Engineer: The target is an ATPase from Chromatiaceae. The site spans several helices and the neighboring strands and loops, and the binder is an antibody Fv.

Target: MSGDTDQGSTTRMIFCGENSLAEGLRLIGFETHPDPAPADLERILRGLIRERANAFVLVDDRLMQSRTPALRQVLDEGGRIVVMAIPPLAGPVRLTSWVADRLQALFGPSTLDTQERK

Starting design: VH: QVQLVESGGGVVRPGRSLRLSCAASGFTFSNHTMNWVRQAPGKGLEWVAYITNGNRNQYYRDSVKGRFTISRDDSKNTLYLQMNSLRTEDTAVYYCARLLFSYDEDSGSYDLDSVWGLGTTVTVSS VL: DIVMTQSPLSLSVTPGEPASISCRSSQSLVESNGVIYVDWYLQKPGHSPQLLIYLNSDRASGVPDRFSGSGSGTEYTLKISRVEAEDVGVYYCMQSMQKPDTFGQGTKLEIK

The predicted pose of the binder on its target:
């Protein structure tokens, strides 16, 4: 899959972080990688780079601070792969709400007309 | 156990049609771009076509464009290649392949390998 | 199409000795961000291909560290530091910089 545009590819939603938070994110459609080492994140990011994937990747602050090569490259480029650290929030309900707000900020209000607060 | 199994090959005369199938198991088929790659007897590998996940965009090598159609049925975890107007130069082993990496739901880990089937043989001769 | 040219096309190696396979492309395979879209595959006798190296230098899962890839621009190399009997087969480079994806002609590795 070379030289193609990313038109038509589904954006991958990926979580790399504490197992305790993974269940909530899985319920809203994230692929979850609980408790990964920095090397695991590097392999995930290199795979996404090779695929020319569109991806939204949430990571623990610990992983964000690792500053490994693929992570630095993705952060510097700001392109197809967006990596964000999760906030230091407790519990999956707050994380799920935060994710919804970030998706709304990235894609606009029309994509998030219903939320958990209903 | 990640697996791809091709079927539908055979011996046909030039100008005829064949439909290849590829059954996938052990991974989330609907998350992956899928490919057909062929290998003529005694020759190297030649990429033929791919189809993306999601909107199912298709791309073909020029020599098969207009004659071959790649498709997928995600509910059956099956990839297809409809081959029309077959020519002798289409004679090859046809491999179904997942060339891209993705998360493996069954193992709960990231799969960093490509996956290839064993191939199905297509022979076009008069 | 980007043409991938391998050399040598055949290689006989004494067990335990190194081997080196070159692949030359008709155009640069380096993207503006420095990413290099070259993979290496091994097809063992009677088997389908298996991925060895992706993005020029990264080993696929389960691939021993005696395999390494390097290169830039239009010249790429797969090295095997110590060839073992299980390494026999045909090696292919592949580019995914530009559609269509294209393979080299293959390099057959045999044990002396």
């Amino acid at each position: 899959m070379s030289g193609d545009t990313d038109q038509g590819s589904t954006t991958r939603m990926i979580f790399c972080g504490e197992n305790s938070l993974a269940e909530g994110l899985r319920l809203i459609g994230f692929e979850t990688h609980p408790d990964p080492a920095p090397a695991d994140l590097e392999r995930i990011l290199r795979g996404l780079i090779r695929e020319r994937a569109n991806a939204f990747v949430l990571v623990d602050d610990r992983l964000m601070q690792s500053r490994t090569p693929a992570l630095r490259q993705v952060l510097d480029e700001g392109g197809r792969i967006v990596v964000m650290a999760i906030p230091p929030l407790a519990g999956p309900v707050r994380l799920t709400s935060w994710v919804a707000d970030r998706l709304q900020a990235l894609f606009g209000p029309s994509t998030l007309d219903t939320q958990e607060r209903k | 156990q990640v697996q791809l199994v091709e079927s539908g090959g055979g011996v046909v005369r030039p100008g005829r049609s064949l439909r290849l199938s590829c059954a996938a198991s052990g991974f989330t088929f609907s998350n992956h771009t899928m490919n057909w790659v062929r290998q003529a007897p005694g020759k190297g590998l030649e990429w033929v076509a791919y189809i993306t996940n999601g909107n199912r965009n298709q791309y073909y090598r020029d020599s098969v464009k207009g004659r071959f159609t790649i498709s997928r049925d995600d509910s059956k975890n099956t990839l297809y290649l409809q081959m029309n107007s077959l020519r002798t130069e289409d004679t090859a082993v046809y491999y179904c392949a997942r060339l891209l990496f993705s998360y493996d739901e069954d193992s709960g880990s990231y799969d960093l390998d490509s996956v290839w089937g064993l191939g199905t043989t297509v022979t076009v001769s008069s | 199409d980007i043409v991938m040219t391998q050399s040598p096309l055949s290689l006989s190696v004494t067990p335990g000795e190194p081997a080196s396979i070159s692949c030359r492309s008709s155009q640069s395979l380096v993207e503006s961000n420095g990413v290099i879209y070259v993979d290496w595959y091994l097809q063992k006798p009677g088997h389908s291909p298996q991925l060895l190296i992706y993005l020029n230098s990264d080993r696929a899962s389960g691939v021993p560290d005696r395999f390494s890839g390097s290169g830039s621009g239009t010249e790429y190399t797969l090295k095997i530091s110590r060839v073992e009997a299980e390494d026999v087969g045909v090696y292919y480079c592949m580019q995914s910089m530009q559609k269509p994806d294209t393979f080299g002609q293959g390099t057959k590795l045999e044990i002396k």

Analyst: Every structure and binding outcome here is computed, not measured. H: and L: mark the antibody's heavy and light chains, each numbered sequentially, and unprefixed residues are the target's. Each trial modifies the incumbent, the best design so far.

Engineer: Could L:Tyr37Gly with L:Leu55Gln boost binding?

Analyst: No, predicted binding falls sharply. In the incumbent, L:Tyr37 hydrogen-bonds to the Ile49 backbone and lies against Arg50 and Arg52, while L:Leu55 rests on Arg46 and Arg50. The variant cannot be placed reliably. Removing a ring and making the leucine polar probably costs packing around these arginines.

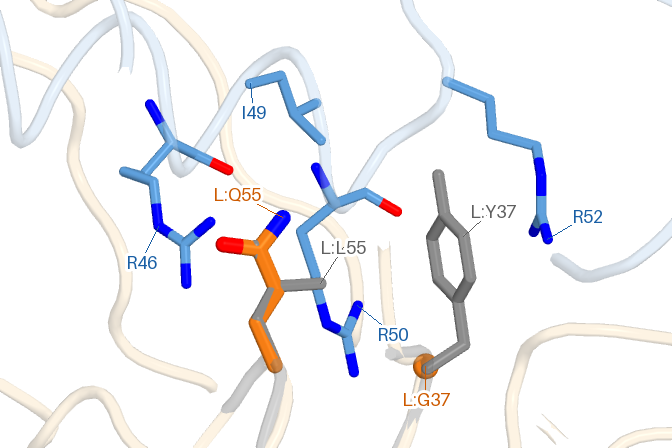
L:Tyr37Gly and L:Leu55Gln overlaid on the earlier pose, with old side chains gray, new ones orange, and target Arg46, Ile49, Arg50 and Arg52 blue. Dashes in these pictures mark polar contacts in a single prediction; the discussion ignores those that don't recur across predictions.

Engineer: How does H:Gly54Ser with H:Tyr110Gln compare with the incumbent?

Analyst: It is predicted to underperform. H:Gly54 only grazes Gly8 and Thr10, whereas H:Tyr110 packs against His33 and Ile44. The new pose is uncertain. Glutamine may be a poor replacement for that broad ring, but the serine could also contribute.

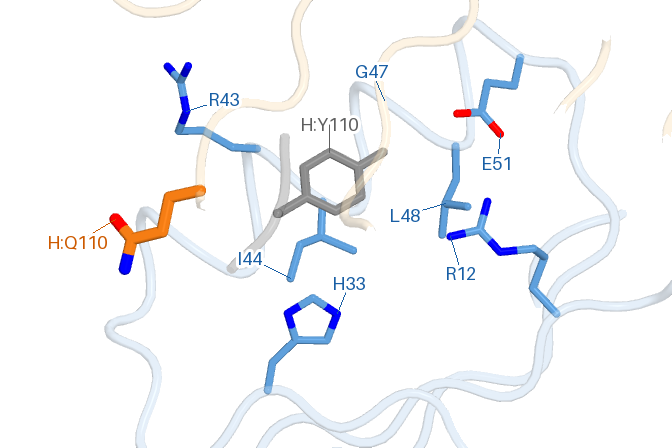
H:Tyr110Gln overlaid on the earlier pose, near His33 and Ile44.

Engineer: So if I introduce L:Arg59Lys and L:Ser61Leu, does binding go down?

Analyst: No, predicted binding holds about steady. L:Arg59 brushes Arg43 and L:Ser61 hydrogen-bonds to it. Neither replacement keeps a stable contact, so that bond appears dispensable. The incumbent stays.

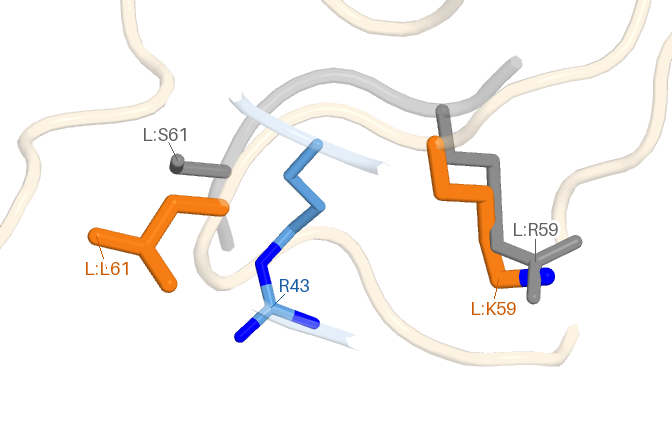
L:Arg59Lys and L:Ser61Leu with Arg43.

Engineer: Could H:Phe101Leu strengthen binding?

Analyst: Yes, predicted binding improves, making this the incumbent. In CDR-H3, phenylalanine only skims Arg12, Gly47, Arg50 and Glu51. Leucine packs against Ile44, Gly47 and Leu48, and its backbone hydrogen-bonds to Arg12 and Glu51. New bonds also link H:Tyr103 to Thr32, H:Gly108 to His33 and H:Tyr110 to Glu31. The smaller, branched side chain seems to let the whole loop settle.

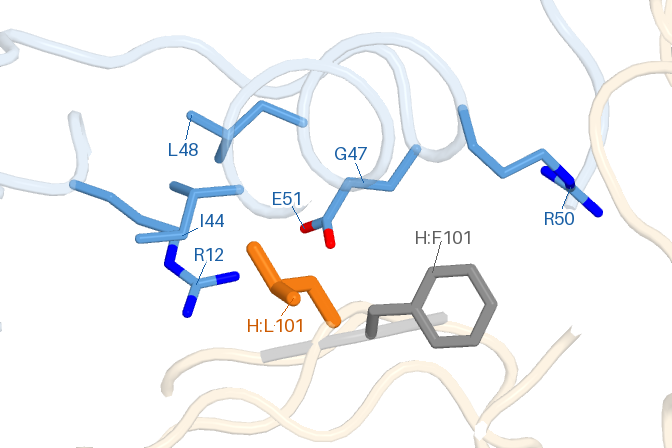
H:Phe101Leu among Arg12, Ile44, Gly47, Leu48 and Glu51.

Engineer: Evaluate H:Asn55Tyr against the incumbent.

Analyst: It is expected to perform far worse. The asparagine in CDR-H2 sits against Gly8, and the tyrosine variant has no dependable pose. A bulky ring may not fit so near the target's backbone.

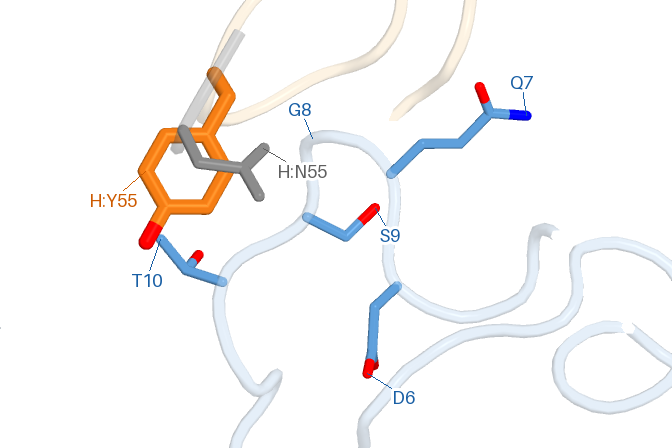
H:Asn55Tyr beside Gln7, Gly8 and Ser9.

Engineer: If I introduce H:Tyr110Leu and L:Asp101Gly, does binding drop?

Analyst: Yes, predicted binding drops steeply. H:Tyr110 hydrogen-bonds to Glu31 and packs against it, His33 and Ile44, while L:Asp101 has no persistent contact. No clear pose emerges afterward. Leucine cannot supply the tyrosine's hydroxyl, and glycine may loosen CDR-L3, so either could be responsible.

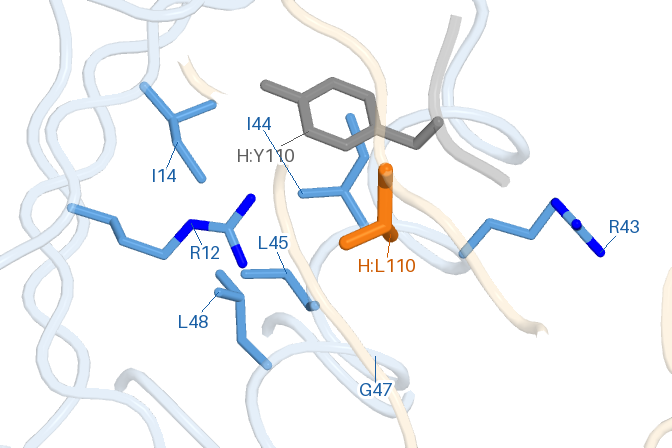
H:Tyr110Leu overlaid on the earlier pose, near Ile14, Arg43 and Ile44.

Engineer: Could L:Leu55Val improve binding?

Analyst: No, modelled binding is much weaker. Leucine in CDR-L2 touches Arg46, Ile49 and Arg50, while valine leaves the placement uncertain. Valine is also hydrophobic but shorter, suggesting that reach and shape matter here.

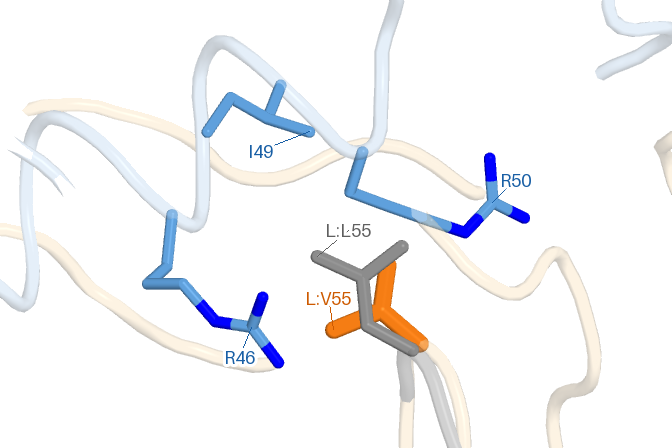
L:Leu55Val overlaid on the earlier pose, with Arg46, Ile49 and Arg50.

Engineer: How does L:Tyr37Phe with L:Ser96Thr compare?

Analyst: It is predicted to fall far behind, with no trustworthy pose. Phenylalanine keeps the ring but lacks the hydroxyl that bonds to the Ile49 backbone. L:Ser96 bonds to Arg52 through its own backbone, which threonine's extra methyl might displace. The two effects cannot be separated.

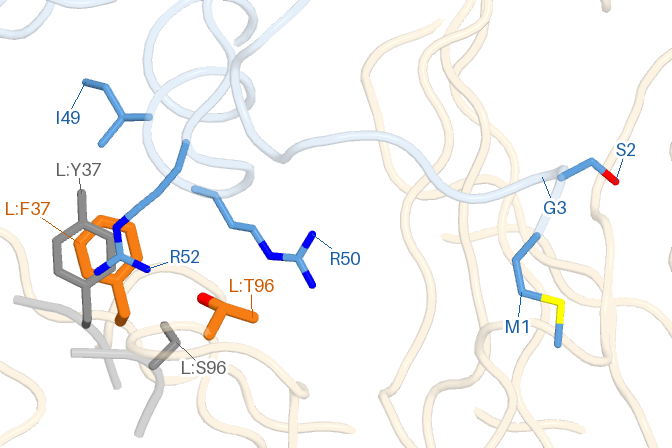
L:Tyr37Phe and L:Ser96Thr with Ile49, Arg50 and Arg52.

Engineer: So with L:Glu31Tyr, does binding go down?

Analyst: Yes, a large drop is predicted. The glutamate in CDR-L1 forms a salt bridge with Arg52, and the variant's pose is unresolved. Trading that negative charge for a large neutral ring is a plausible cause.

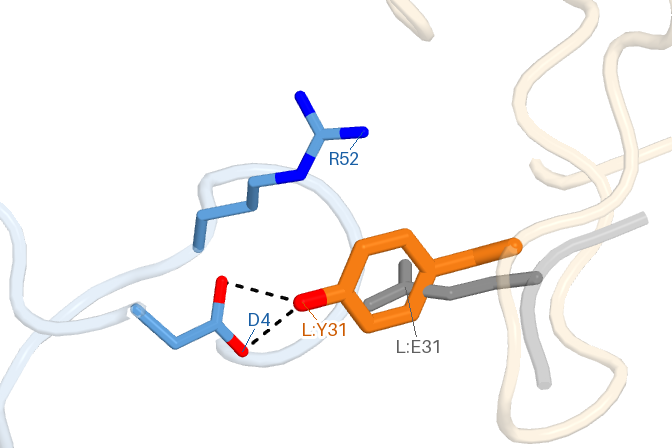
L:Glu31Tyr with Asp4 and Arg52.

Engineer: Could H:Tyr50Phe boost binding?

Analyst: No, computed binding weakens greatly. Tyrosine makes only glancing contact with Asp4, while phenylalanine packs against Thr5, as L:Lys99 now does too. These contacts do not explain the loss.

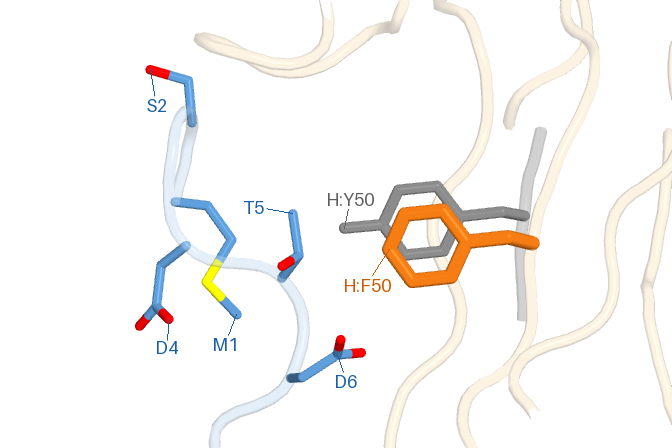
H:Tyr50Phe near Asp4 and Thr5.

Engineer: Evaluate H:Tyr50His together with L:Asp101Leu.

Analyst: The pair is predicted to trail the incumbent badly. Neither original residue engages the target much, and the variant has no reliable placement, so the cause is unclear. Both replacements of H:Tyr50 remove its hydroxyl, but here the lost aspartate could matter too.

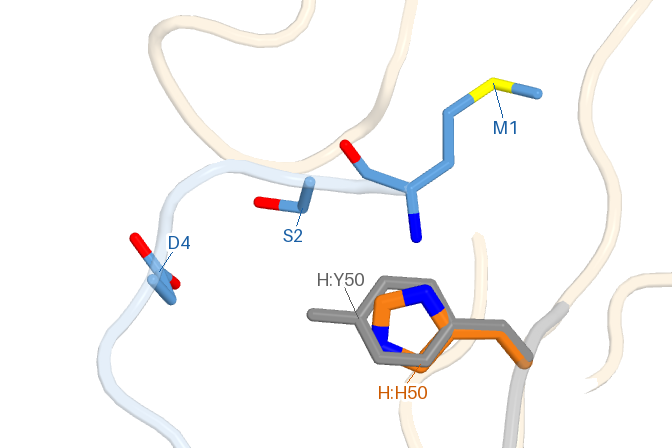
H:Tyr50His overlaid on the earlier pose, near Met1, Ser2 and Asp4.

Engineer: If I introduce H:Leu100Lys, does binding fall?

Analyst: Yes, predicted binding falls heavily. Leucine rests against Glu51, and although lysine could in principle pair with that glutamate, no convincing pose results. Arg50 and Arg52 flank it and may repel another positive charge.

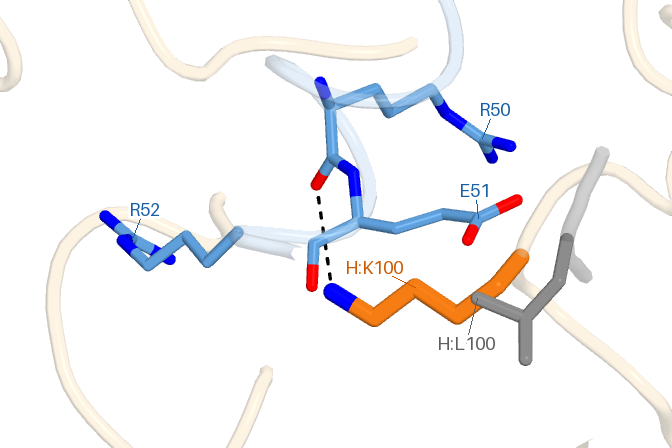
H:Leu100Lys with Arg50, Glu51 and Arg52.

Engineer: Could H:Leu112Met with L:Lys99Gln strengthen binding?

Analyst: Yes, predicted binding rises, and both substitutions join the incumbent. Methionine keeps leucine's packing against Arg43. L:Lys99 has a salt bridge with Asp4, whereas glutamine merely brushes Arg52. The pose shifts, so H:Asn31 meets Arg12 and H:His32 hydrogen-bonds to Glu51. Meanwhile H:Leu101 leaves Gly47, and bonds from H:Tyr103 to Thr32 and L:Asn33 to Glu77 are lost. The new CDR-H1 contacts may outweigh those losses, but neither substitution can be credited alone.

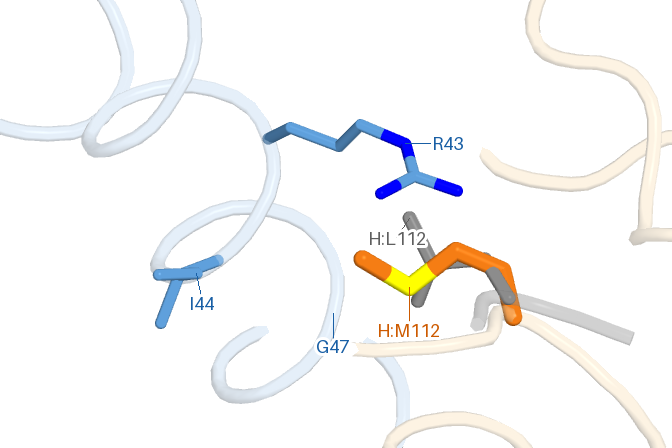
H:Leu112Met with Arg43, Ile44 and Gly47.

Engineer: How does H:Leu101Lys compare with this incumbent?

Analyst: It is expected to do far worse. Leucine packs against Arg12, Ile44 and Leu48, with backbone bonds to Arg12 and Glu51, but lysine holds no lasting contact. H:Tyr110 also loses Ile14 and Glu31, and H:Glu105 approaches the like-charged Glu31. A positive charge probably suits neither the hydrophobic patch nor the arginine beside it.

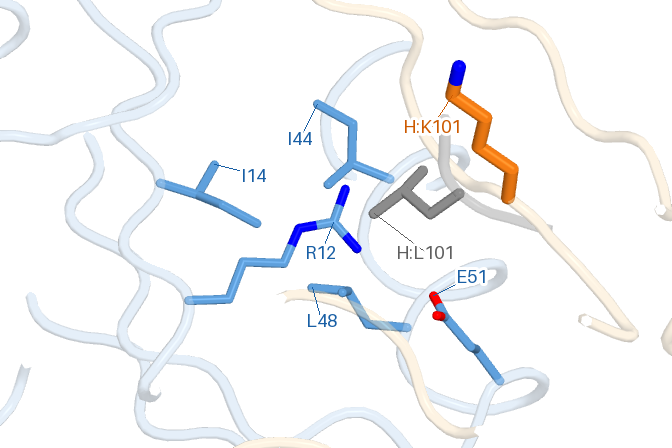
H:Leu101Lys among Arg12, Ile14, Ile44, Leu48 and Glu51.

Engineer: So if I introduce H:Gly54Thr and L:Asp101Ile, does binding go down?

Analyst: Yes, modelled binding drops sharply. Threonine gains a hydrogen bond to Thr10, which glycine only grazes. However, L:Asp101 forms a salt bridge with Arg52 in this incumbent, and isoleucine makes no stable contact. The pose shifts, parting H:Asn31 from Arg12 and H:His32 from Glu51. Either substitution could drive that movement.

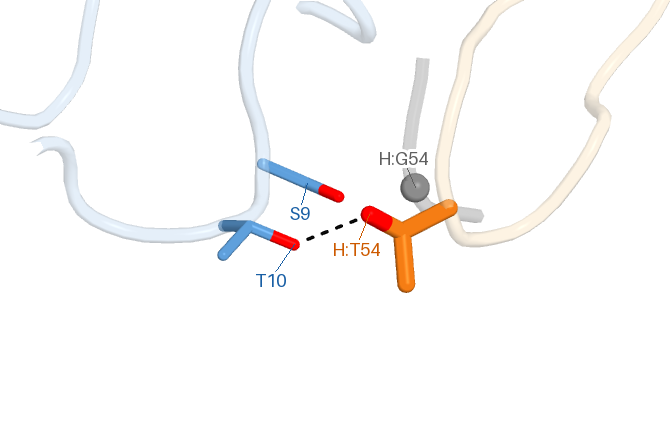
H:Gly54Thr near Ser9 and Thr10, with the old binder overlaid on the new pose.

Engineer: Could L:Tyr54Glu boost binding?

Analyst: No, predicted binding is much reduced. This framework tyrosine lightly touches Arg43, Arg46 and Arg50. Glutamate looks complementary, yet the variant has no well-defined pose. The ring may support neighboring loops, though its target contacts do not establish that.

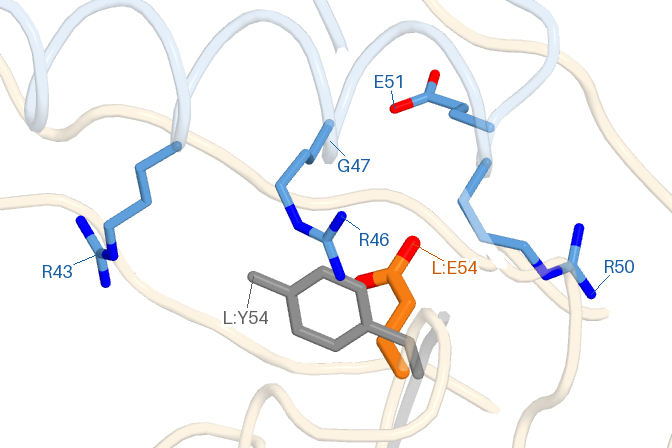
L:Tyr54Glu overlaid on the earlier pose, with Arg43, Arg46 and Arg50.

Engineer: Which design ranks best overall?

Analyst: The one carrying H:Phe101Leu, H:Leu112Met and L:Lys99Gln. It is predicted to bind far better than the start, with a confidently modelled interface.

Its sequence: VH: QVQLVESGGGVVRPGRSLRLSCAASGFTFSNHTMNWVRQAPGKGLEWVAYITNGNRNQYYRDSVKGRFTISRDDSKNTLYLQMNSLRTEDTAVYYCARLLLSYDEDSGSYDMDSVWGLGTTVTVSS VL: DIVMTQSPLSLSVTPGEPASISCRSSQSLVESNGVIYVDWYLQKPGHSPQLLIYLNSDRASGVPDRFSGSGSGTEYTLKISRVEAEDVGVYYCMQSMQQPDTFGQGTKLEIK

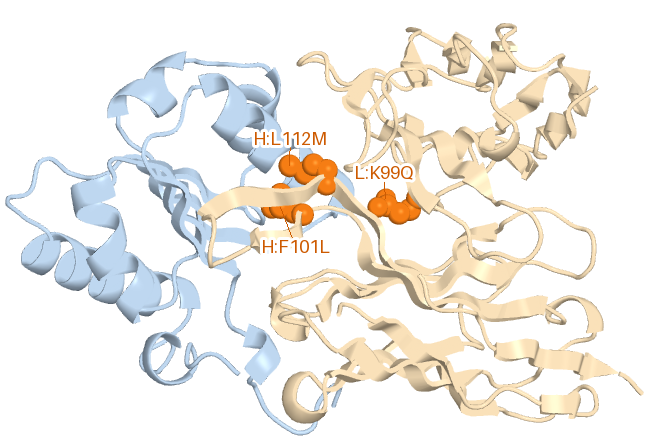
The final complex, with the target pale blue, the binder pale orange and side chains that differ from the start as orange spheres.

Engineer: What does this target want from a binder?

Analyst: The predictions favor a compact hydrophobic side chain, H:Leu101, against Ile44 and Leu48, with its backbone bonded to Arg12 and Glu51. Nearby, H:Tyr110 offers a ring to His33 and Ile44 and a hydrogen bond to Glu31. H:Met112 and L:Gln99 are favored as a pair.

The target's arginines appear to want both packing and opposite charge. L:Leu55 covers Arg46 and Arg50, while L:Asp58, L:Asp39 and L:Asp101 pair with Arg46, Arg50 and Arg52, respectively. The predictions also favor keeping H:Tyr50, H:Asn55, L:Glu31, L:Tyr37 and L:Tyr54, although the outcomes for H:Tyr110, L:Tyr37 and L:Asp101 come only from paired substitutions. They disfavor lysine in place of H:Leu100 or H:Leu101, shortening L:Leu55, and trading L:Tyr54 for an acid just because arginines are near.